Researcher: The target is a SPOR domain-containing protein from an unclassified Azospirillum: RAAPAATPAPTPAVVGGSGGWRVQLASVRSEGEAAAEWRRLAGRHSDALGGLSMHVAKVDLGPKGVFYRVQGAGADEARAKSVCAQLRAQNVGCVVVRP

The starting antibody Fv, numbered sequentially along each chain, is: VH: EVQLQESGPSLVKPSQTLSLTCSVTGDSIRRHAYSWIRKFPGNKLEYMGYISGSGMTAYHPSLKSRISITRDTSKNQHYLQLSSVTTEDTATYYCANDALDYWGEGTLVTVSA VL: DIVLTQSPATLSVTPGDSVSLSCRASQSVLKFLHWYQQKSHESPRLLIKYISTLESGIPSRFSGSGSGTDFTLSINSVETEDFGMYFCQQGFDYIYTFGGGTKLEIK

Folding the sequences together gives this model.
Amino acid sequence: RAAPAATPAPTPAVVGGSGGWRVQLASVRSEGEAAAEWRRLAGRHSDALGGLSMHVAKVDLGPKGVFYRVQGAGADEARAKSVCAQLRAQNVGCVVVRP
Amino acid sequence: EVQLQESGPSLVKPSQTLSLTCSVTGDSIRRHAYSWIRKFPGNKLEYMGYISGSGMTAYHPSLKSRISITRDTSKNQHYLQLSSVTTEDTATYYCANDALDYWGEGTLVTVSA
Amino acid sequence: DIVLTQSPATLSVTPGDSVSLSCRASQSVLKFLHWYQQKSHESPRLLIKYISTLESGIPSRFSGSGSGTDFTLSINSVETEDFGMYFCQQGFDYIYTFGGGTKLEIK
Repeated sequence: RAAPAATPAPTPAVVGGSGGWRVQLASVRSEGEAAAEWRRLAGRHSDALGGLSMHVAKVDLGPKGVFYRVQGAGADEARAKSVCAQLRAQNVGCVVVRP
Repeated sequence: EVQLQESGPSLVKPSQTLSLTCSVTGDSIRRHAYSWIRKFPGNKLEYMGYISGSGMTAYHPSLKSRISITRDTSKNQHYLQLSSVTTEDTATYYCANDALDYWGEGTLVTVSA
Repeated sequence: DIVLTQSPATLSVTPGDSVSLSCRASQSVLKFLHWYQQKSHESPRLLIKYISTLESGIPSRFSGSGSGTDFTLSINSVETEDFGMYFCQQGFDYIYTFGGGTKLEIK
């Protein structure tokens, strides 16, 4: 979980964690791959992803198997949309994830 | 420099599945997201969806039940499949990177009995 | 979907004229508004990204302006190679949309 906003925050839903809006950047096959992909993307796109925390969501898709969704957490709606628009303009896949 | 080239049949019958290939050179499809766009007669452009460098997809809601975008990273190709086509699917189909600054030449697909 | 409305649908001009093409968005797209040119039998070509940033290789007679919901593409002293279709595109929403286009044609 990345650090939430340190200033007096008006809403707990944007605290860096599972309660706020997220951006989904990738879907990979292991936790190790997820952590590596987050570090790569956050490093290369620090302007867009700075201040968001890594969140990995494990999803079991039955016959398709288990996936690990690489997400940046701690955004509000406007930030999540702007982050995805900025990343997609650089050919980085991104989906806004509602709380 | 990234180059993209579409290929596939130019004529498809109603109710069949339209299948197109986008071949990418100058970039690895594992690194970036790529998109499909189509242009209808009358110059209307429609964004169809994309596939990310990790294989994550997103589709236009109006196409979601009929569209599939897949890839083969060893061939550096991605693929569009559109099922249950009708004459309303007649269009020029383009592949592009998702920033839409590199486009293929486009391929006209006519859906006709 | 975010609807982009372009006007006019057609502009008939003589080479040397200066023109402005309008694009209006149904809701704010922030800075994520881009302009494309498409000539007959060609693929779309990116002209301007992020409202006003000229793509590499695009002549300086092209410029863009606007904010939020109202955007303008300007061509100072139209040249014969400029005739064709012009589209705006929003990259803000996860499903991109395009305007209906403005046809720039010789008078």

Modeller: All structures and effects on binding here are computed rather than measured, and reflect how a structure prediction model rates each interface.

Researcher: The first trial pairs VH S54Y with VH D98Y. What do the original residues touch?

Modeller: S54 rests against target A26 and hydrogen-bonds to the backbone of S27. D98 has a salt bridge to target R88 and a backbone hydrogen bond to N91. The pair is predicted to impair binding, and the variant cannot be placed reliably. Either tyrosine may be too bulky.

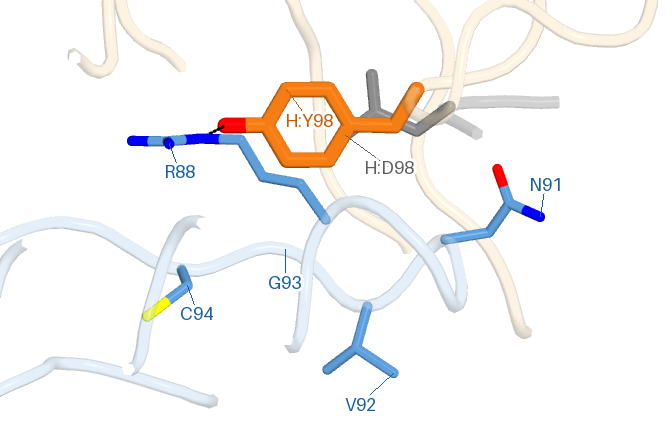
VH D98Y near target R88 and N91, with the old side chain gray, the new one orange and target residues blue. The close-ups each come from a single predicted structure, whose polar contacts are dashed; the description keeps to bonds found in a majority of the models.

Researcher: What about VH A33I, VH D98I and VL F92L?

Modeller: A33, in CDR-H1, bonds backbone to backbone with target N91, D98 pairs with R88, and F92, in CDR-L3, lies against K81. The score is essentially unchanged, so the start remains the running best. I33 adds contact with V92, I98 leans on R88, and L92 gains a backbone bond to R88, while VH Y47 loses its bond to that arginine. Gains and losses may cancel.

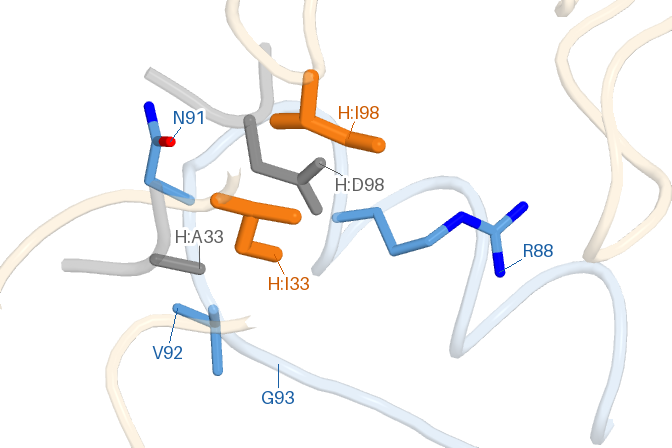
VH A33I and D98I with target R88, N91, V92 and G93.

Researcher: How does VL F92E fare alone?

Modeller: This replaces the ring against target K81 with an acid. It is predicted to bind far more weakly, with no dependable pose. A salt bridge looks plausible on paper, but the position probably needs nonpolar surface against the lysine's carbon chain.

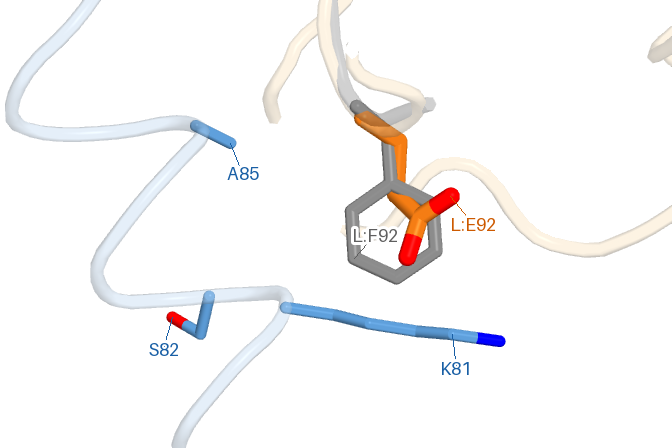
VL F92E, overlaid on the earlier pose, with target K81, S82 and A85.

Researcher: And VH M56I with VL Y50D and VL G91R?

Modeller: M56, in CDR-H2, spans target Q24, L25, A26, G93 and C94. VL Y50 grazes A89, and VL G91 grazes A85. The variant comes out far behind in the prediction, and its placement is uncertain. Branching at VH 56 or new charges beside those alanines could be responsible.

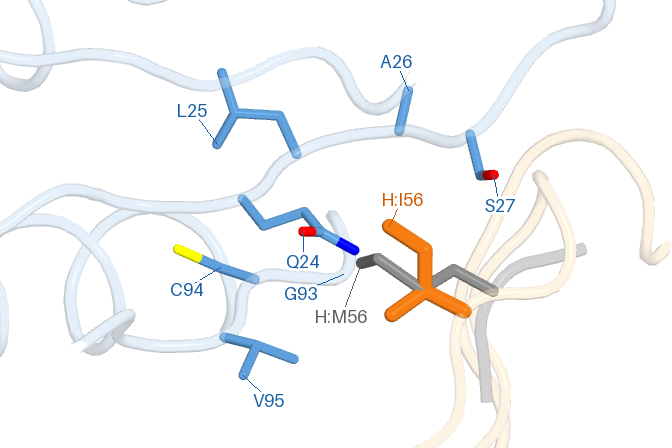
VH M56I with target Q24 to S27 and G93 to V95.

Researcher: What happens with VH R31E and VH Y50F?

Modeller: R31 only brushes target N91, while VH Y50 lies against R88 and hydrogen-bonds to the backbone of C94. Together the mutations are predicted to destabilize the complex greatly, and no trustworthy pose emerges. Phenylalanine lacks the bonding hydroxyl, but its effect cannot be separated from the charge reversal.

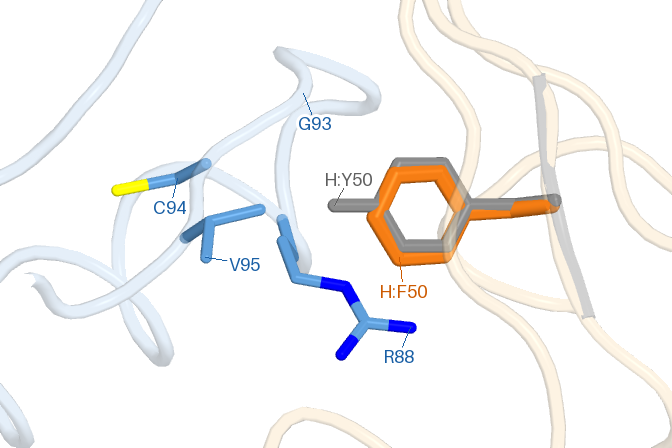
VH Y50F, overlaid on the earlier pose, with target R88, G93, C94 and V95.

Researcher: Next come VH M56L, VH D98H and VL F32V.

Modeller: M56 covers the target patch around A26 and G93, D98 pairs with R88, and F32, in CDR-L1, sits on the helix at A85 and Q86. This combination is far inferior by the score. Without a credible pose, I can only suggest that reshaping these contacts together spoils the fit. The start is still the running best.

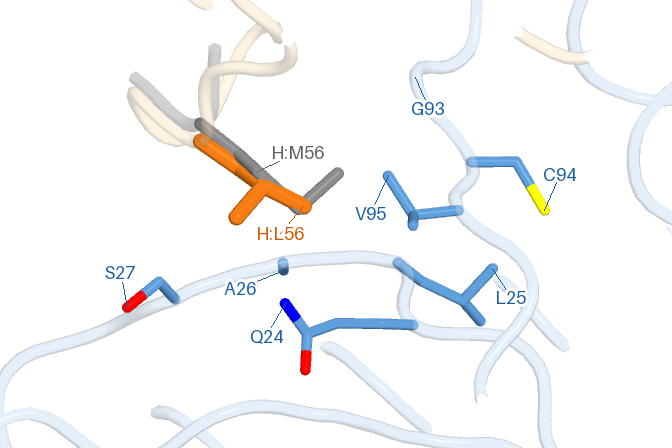
VH M56L with target Q24 to S27 and G93 to V95.

Researcher: What do VH A58L and VL Y94S do?

Modeller: A58 has no persistent contact, and Y94 makes a backbone hydrogen bond to target R88. The variant is predicted to bind much more tightly and becomes the running best, carrying both mutations forward. L58 just reaches R88 and V95, and S94 keeps the backbone bond. New hydrogen bonds join VH N97 to N91 and VL Y96 to R88. Removing a ring while lengthening VH 58 may let the loops settle better, though neither mutation is isolated.

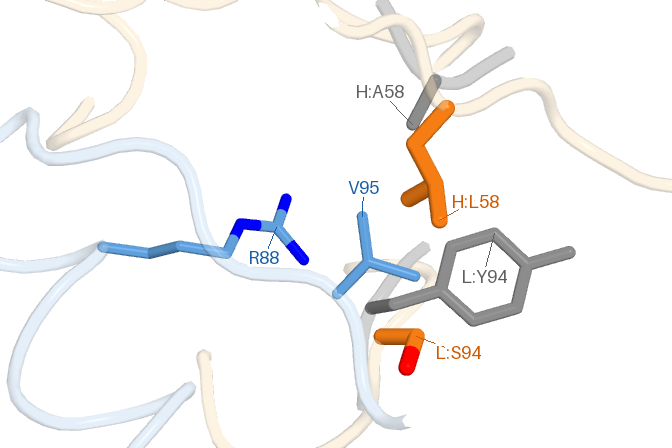
VL Y94S and VH A58L with target R88 and V95.

Researcher: On that background, what about VH M56F?

Modeller: The methionine touches target Q24, L25, A26 and G93. The prediction is about level, so it stays. The ring trades Q24 for S27 and V95, and VH N97 loses its bond to N91. This patch apparently accepts another large hydrophobic shape.

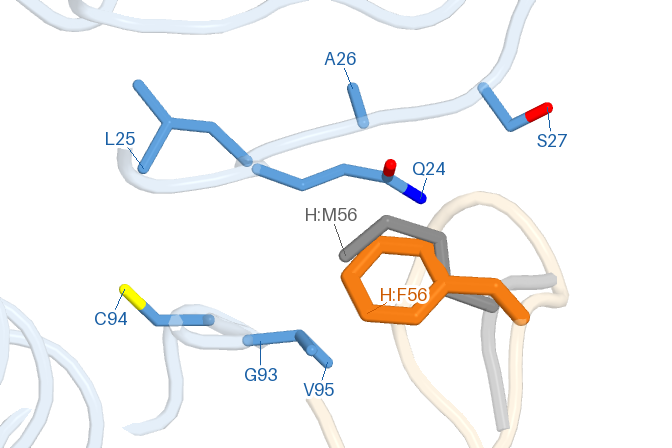
VH M56F with target Q24 to S27 and G93 to V95.

Researcher: Suppose VL takes F32I, G91L and F92L together.

Modeller: All face the target helix: F32 at A85 and Q86, G91 lightly at A85, and F92 at K81. The variant comes out behind in the prediction. I32 and L91 both meet A85, but the Q86 and K81 contacts go, as does the bond from VL Y96 to R88. A new salt bridge from VL D93 to target R98 evidently does not compensate. Aliphatic side chains may cover this helix less well than rings.

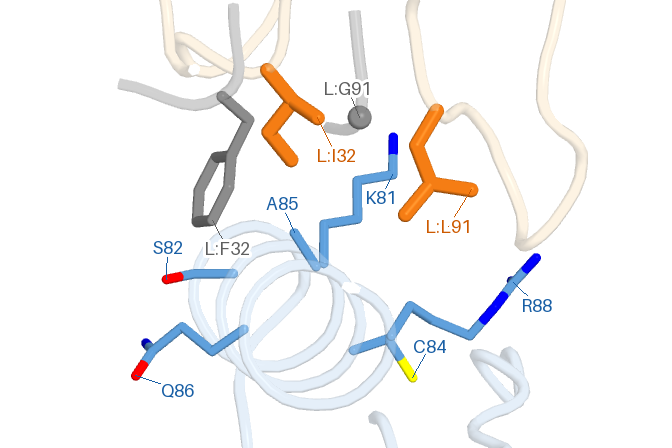
VL F32I and G91L with target K81, S82, A85, Q86 and R88.

Researcher: How about VH A33F with VL F92W?

Modeller: A33 has its backbone bond to target N91, and F92 contacts K81. The pair is predicted to impair binding severely. F33 lies against G93, C94 and V95 without the N91 bond, while W92 extends to S82. VH Y50 loses its bond to C94, and VH S54 leaves A26. The added bulk may displace CDR-H2, though either ring could be responsible.

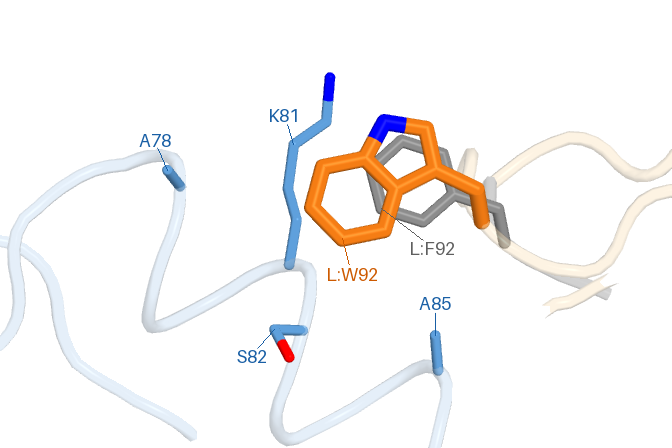
VL F92W with target A78, K81, S82 and A85.

Researcher: What is the result of VH Y50N with VH L58M?

Modeller: Y50 contacts target R88 and G93 and bonds to the C94 backbone, while L58 skims R88 and V95. The score hardly moves, and neither mutation is kept. N50 only grazes R88, and M58 lies more fully against it, which could offset the missing ring.

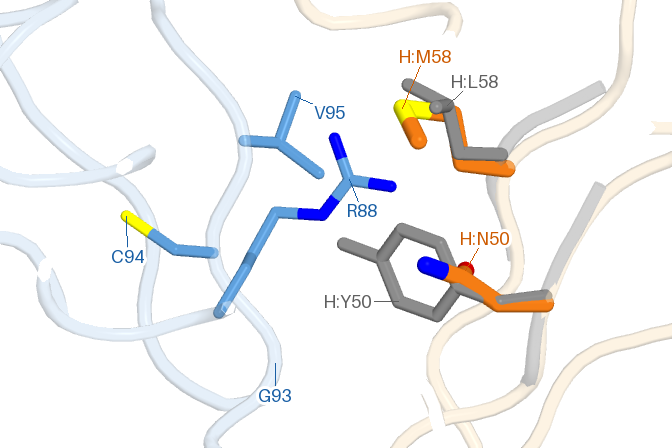
VH Y50N and L58M with target R88, G93, C94 and V95.

Researcher: And VH Y50N by itself?

Modeller: It removes the same tyrosine from target R88, G93 and C94. Again, predicted binding is about the same, and the running best stands. N50 has only a light touch on R88, so no help from methionine is needed. The ring and its hydrogen bond appear dispensable in this background.

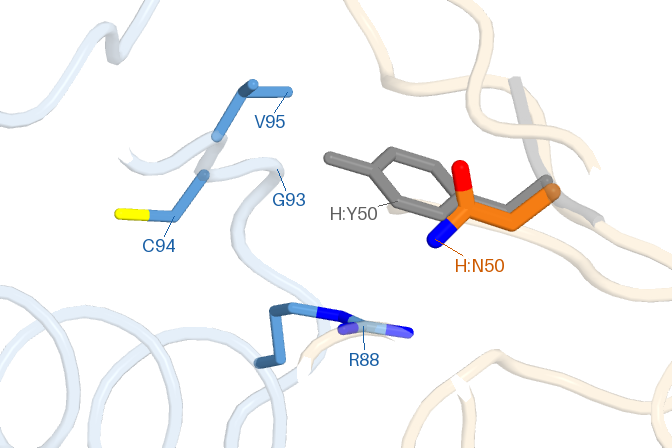
VH Y50N with target R88, G93, C94 and V95.

Researcher: What does VH D98A do?

Modeller: This CDR-H3 aspartate has the salt bridge to target R88 and a backbone bond to N91. The mutation is predicted to stabilize the complex and joins the running best. A98 keeps the backbone bond and nestles against N91. Perhaps the salt bridge does not repay the cost of partly burying an acid. Tyrosine, isoleucine and histidine bring no gain in their combinations, which is consistent with a preference for something small.

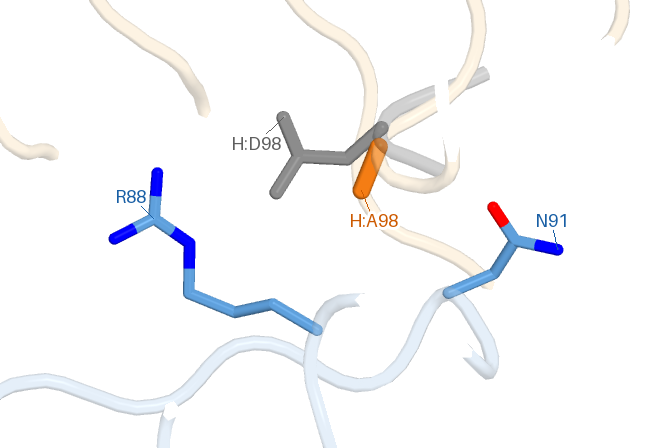
VH D98A with target R88 and N91.

Researcher: Now take VH Y50V, VL F92Y and VL S94D.

Modeller: VH Y50 still contacts target R88, G93 and C94, F92 meets K81, and S94 has a backbone bond to R88. The variant is superior by the score, so all three enter the running best. V50 just brushes R88, and Y92 keeps K81. D94 retains the backbone bond, adds a salt bridge to R88, contacts V95 and V96, and hydrogen-bonds to the V96 backbone. VH M56 gains C94 and V95. The aspartate may be a better placed partner for R88 than VH D98, but the credit belongs to the set.

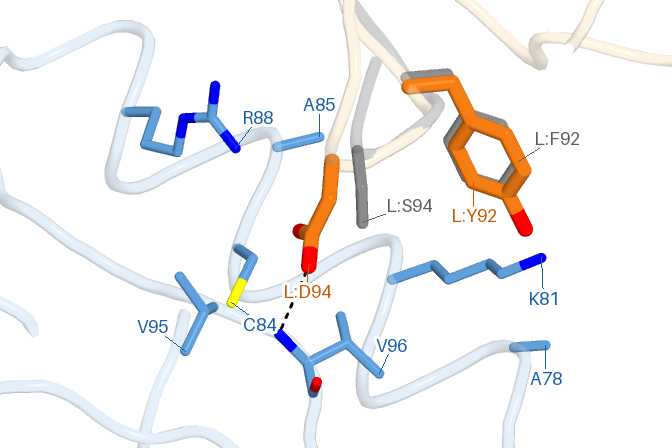
VL S94D and F92Y with target K81, A85, R88, V95 and V96.

Researcher: What about VH L58D, VH N97R and VL G91K?

Modeller: L58 rests on target V95, N97 contacts and hydrogen-bonds to N91, and G91 grazes A85. The variant is predicted to bind much more weakly, so none is kept. D58 forms a salt bridge to R88, while VL D94 loses its own, along with its V95 contact and V96 bond. R97 touches N91 without the hydrogen bond, and K91 still only grazes A85. The acids may compete for R88, although the new positive charges could also contribute.

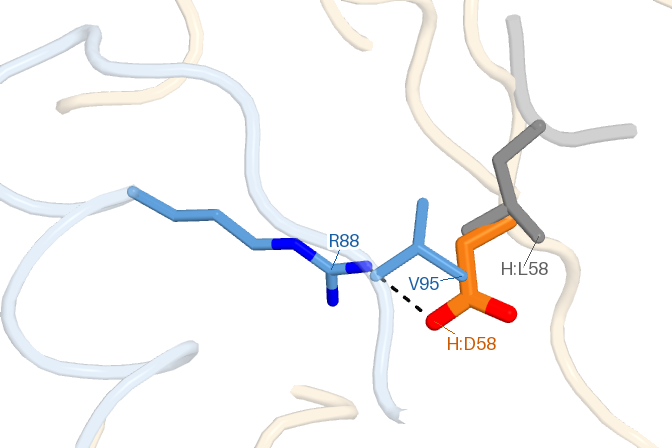
VH L58D with target R88 and V95.

Researcher: Which design is best overall, and what does this target want?

Modeller: The best carries VH Y50V, A58L and D98A with VL F92Y and Y94D. It is far superior to the start by the score, with a confidently predicted interface: VH: EVQLQESGPSLVKPSQTLSLTCSVTGDSIRRHAYSWIRKFPGNKLEYMGVISGSGMTLYHPSLKSRISITRDTSKNQHYLQLSSVTTEDTATYYCANAALDYWGEGTLVTVSA VL: DIVLTQSPATLSVTPGDSVSLSCRASQSVLKFLHWYQQKSHESPRLLIKYISTLESGIPSRFSGSGSGTDFTLSINSVETEDFGMYFCQQGYDDIYTFGGGTKLEIK

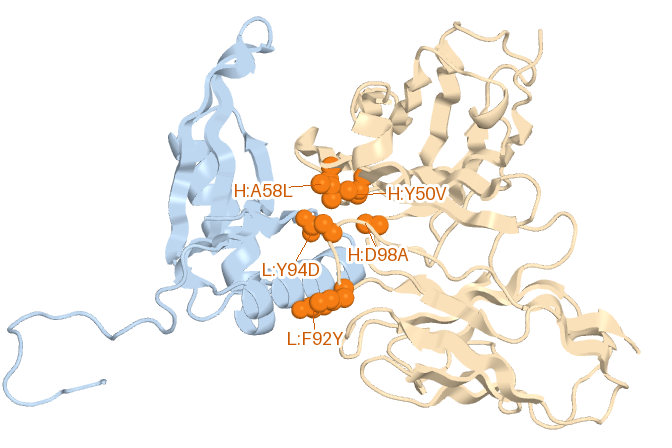
The final complex, with the target pale blue, the binder pale orange and side chains that differ from the start as orange spheres.

Modeller: The predictions favor an interface centered on target R88 and N91. R88 takes an acid at VL 94 and hydrogen bonds from the tyrosines at VH 47 and VL 96. N91 takes an asparagine at VH 97 and backbone bonds from alanines at VH 33, 98 and 99.

Around that center, they favor hydrophobic side chains at VH 56 and 58 over the strands bearing target A26 and V95, with a serine at VH 54 bonding to S27. The helix from K81 to Q86 suits phenylalanine at VL 32 and phenylalanine or tyrosine at VL 92. VH 50 can be smaller than tyrosine.

The clearest things to avoid are acids at VL 92 and VH 98, each judged by a single mutation. Combinations also argue, less firmly, against a second acid beside R88, positive charge at VL 91, and rings at VH 33 or 98.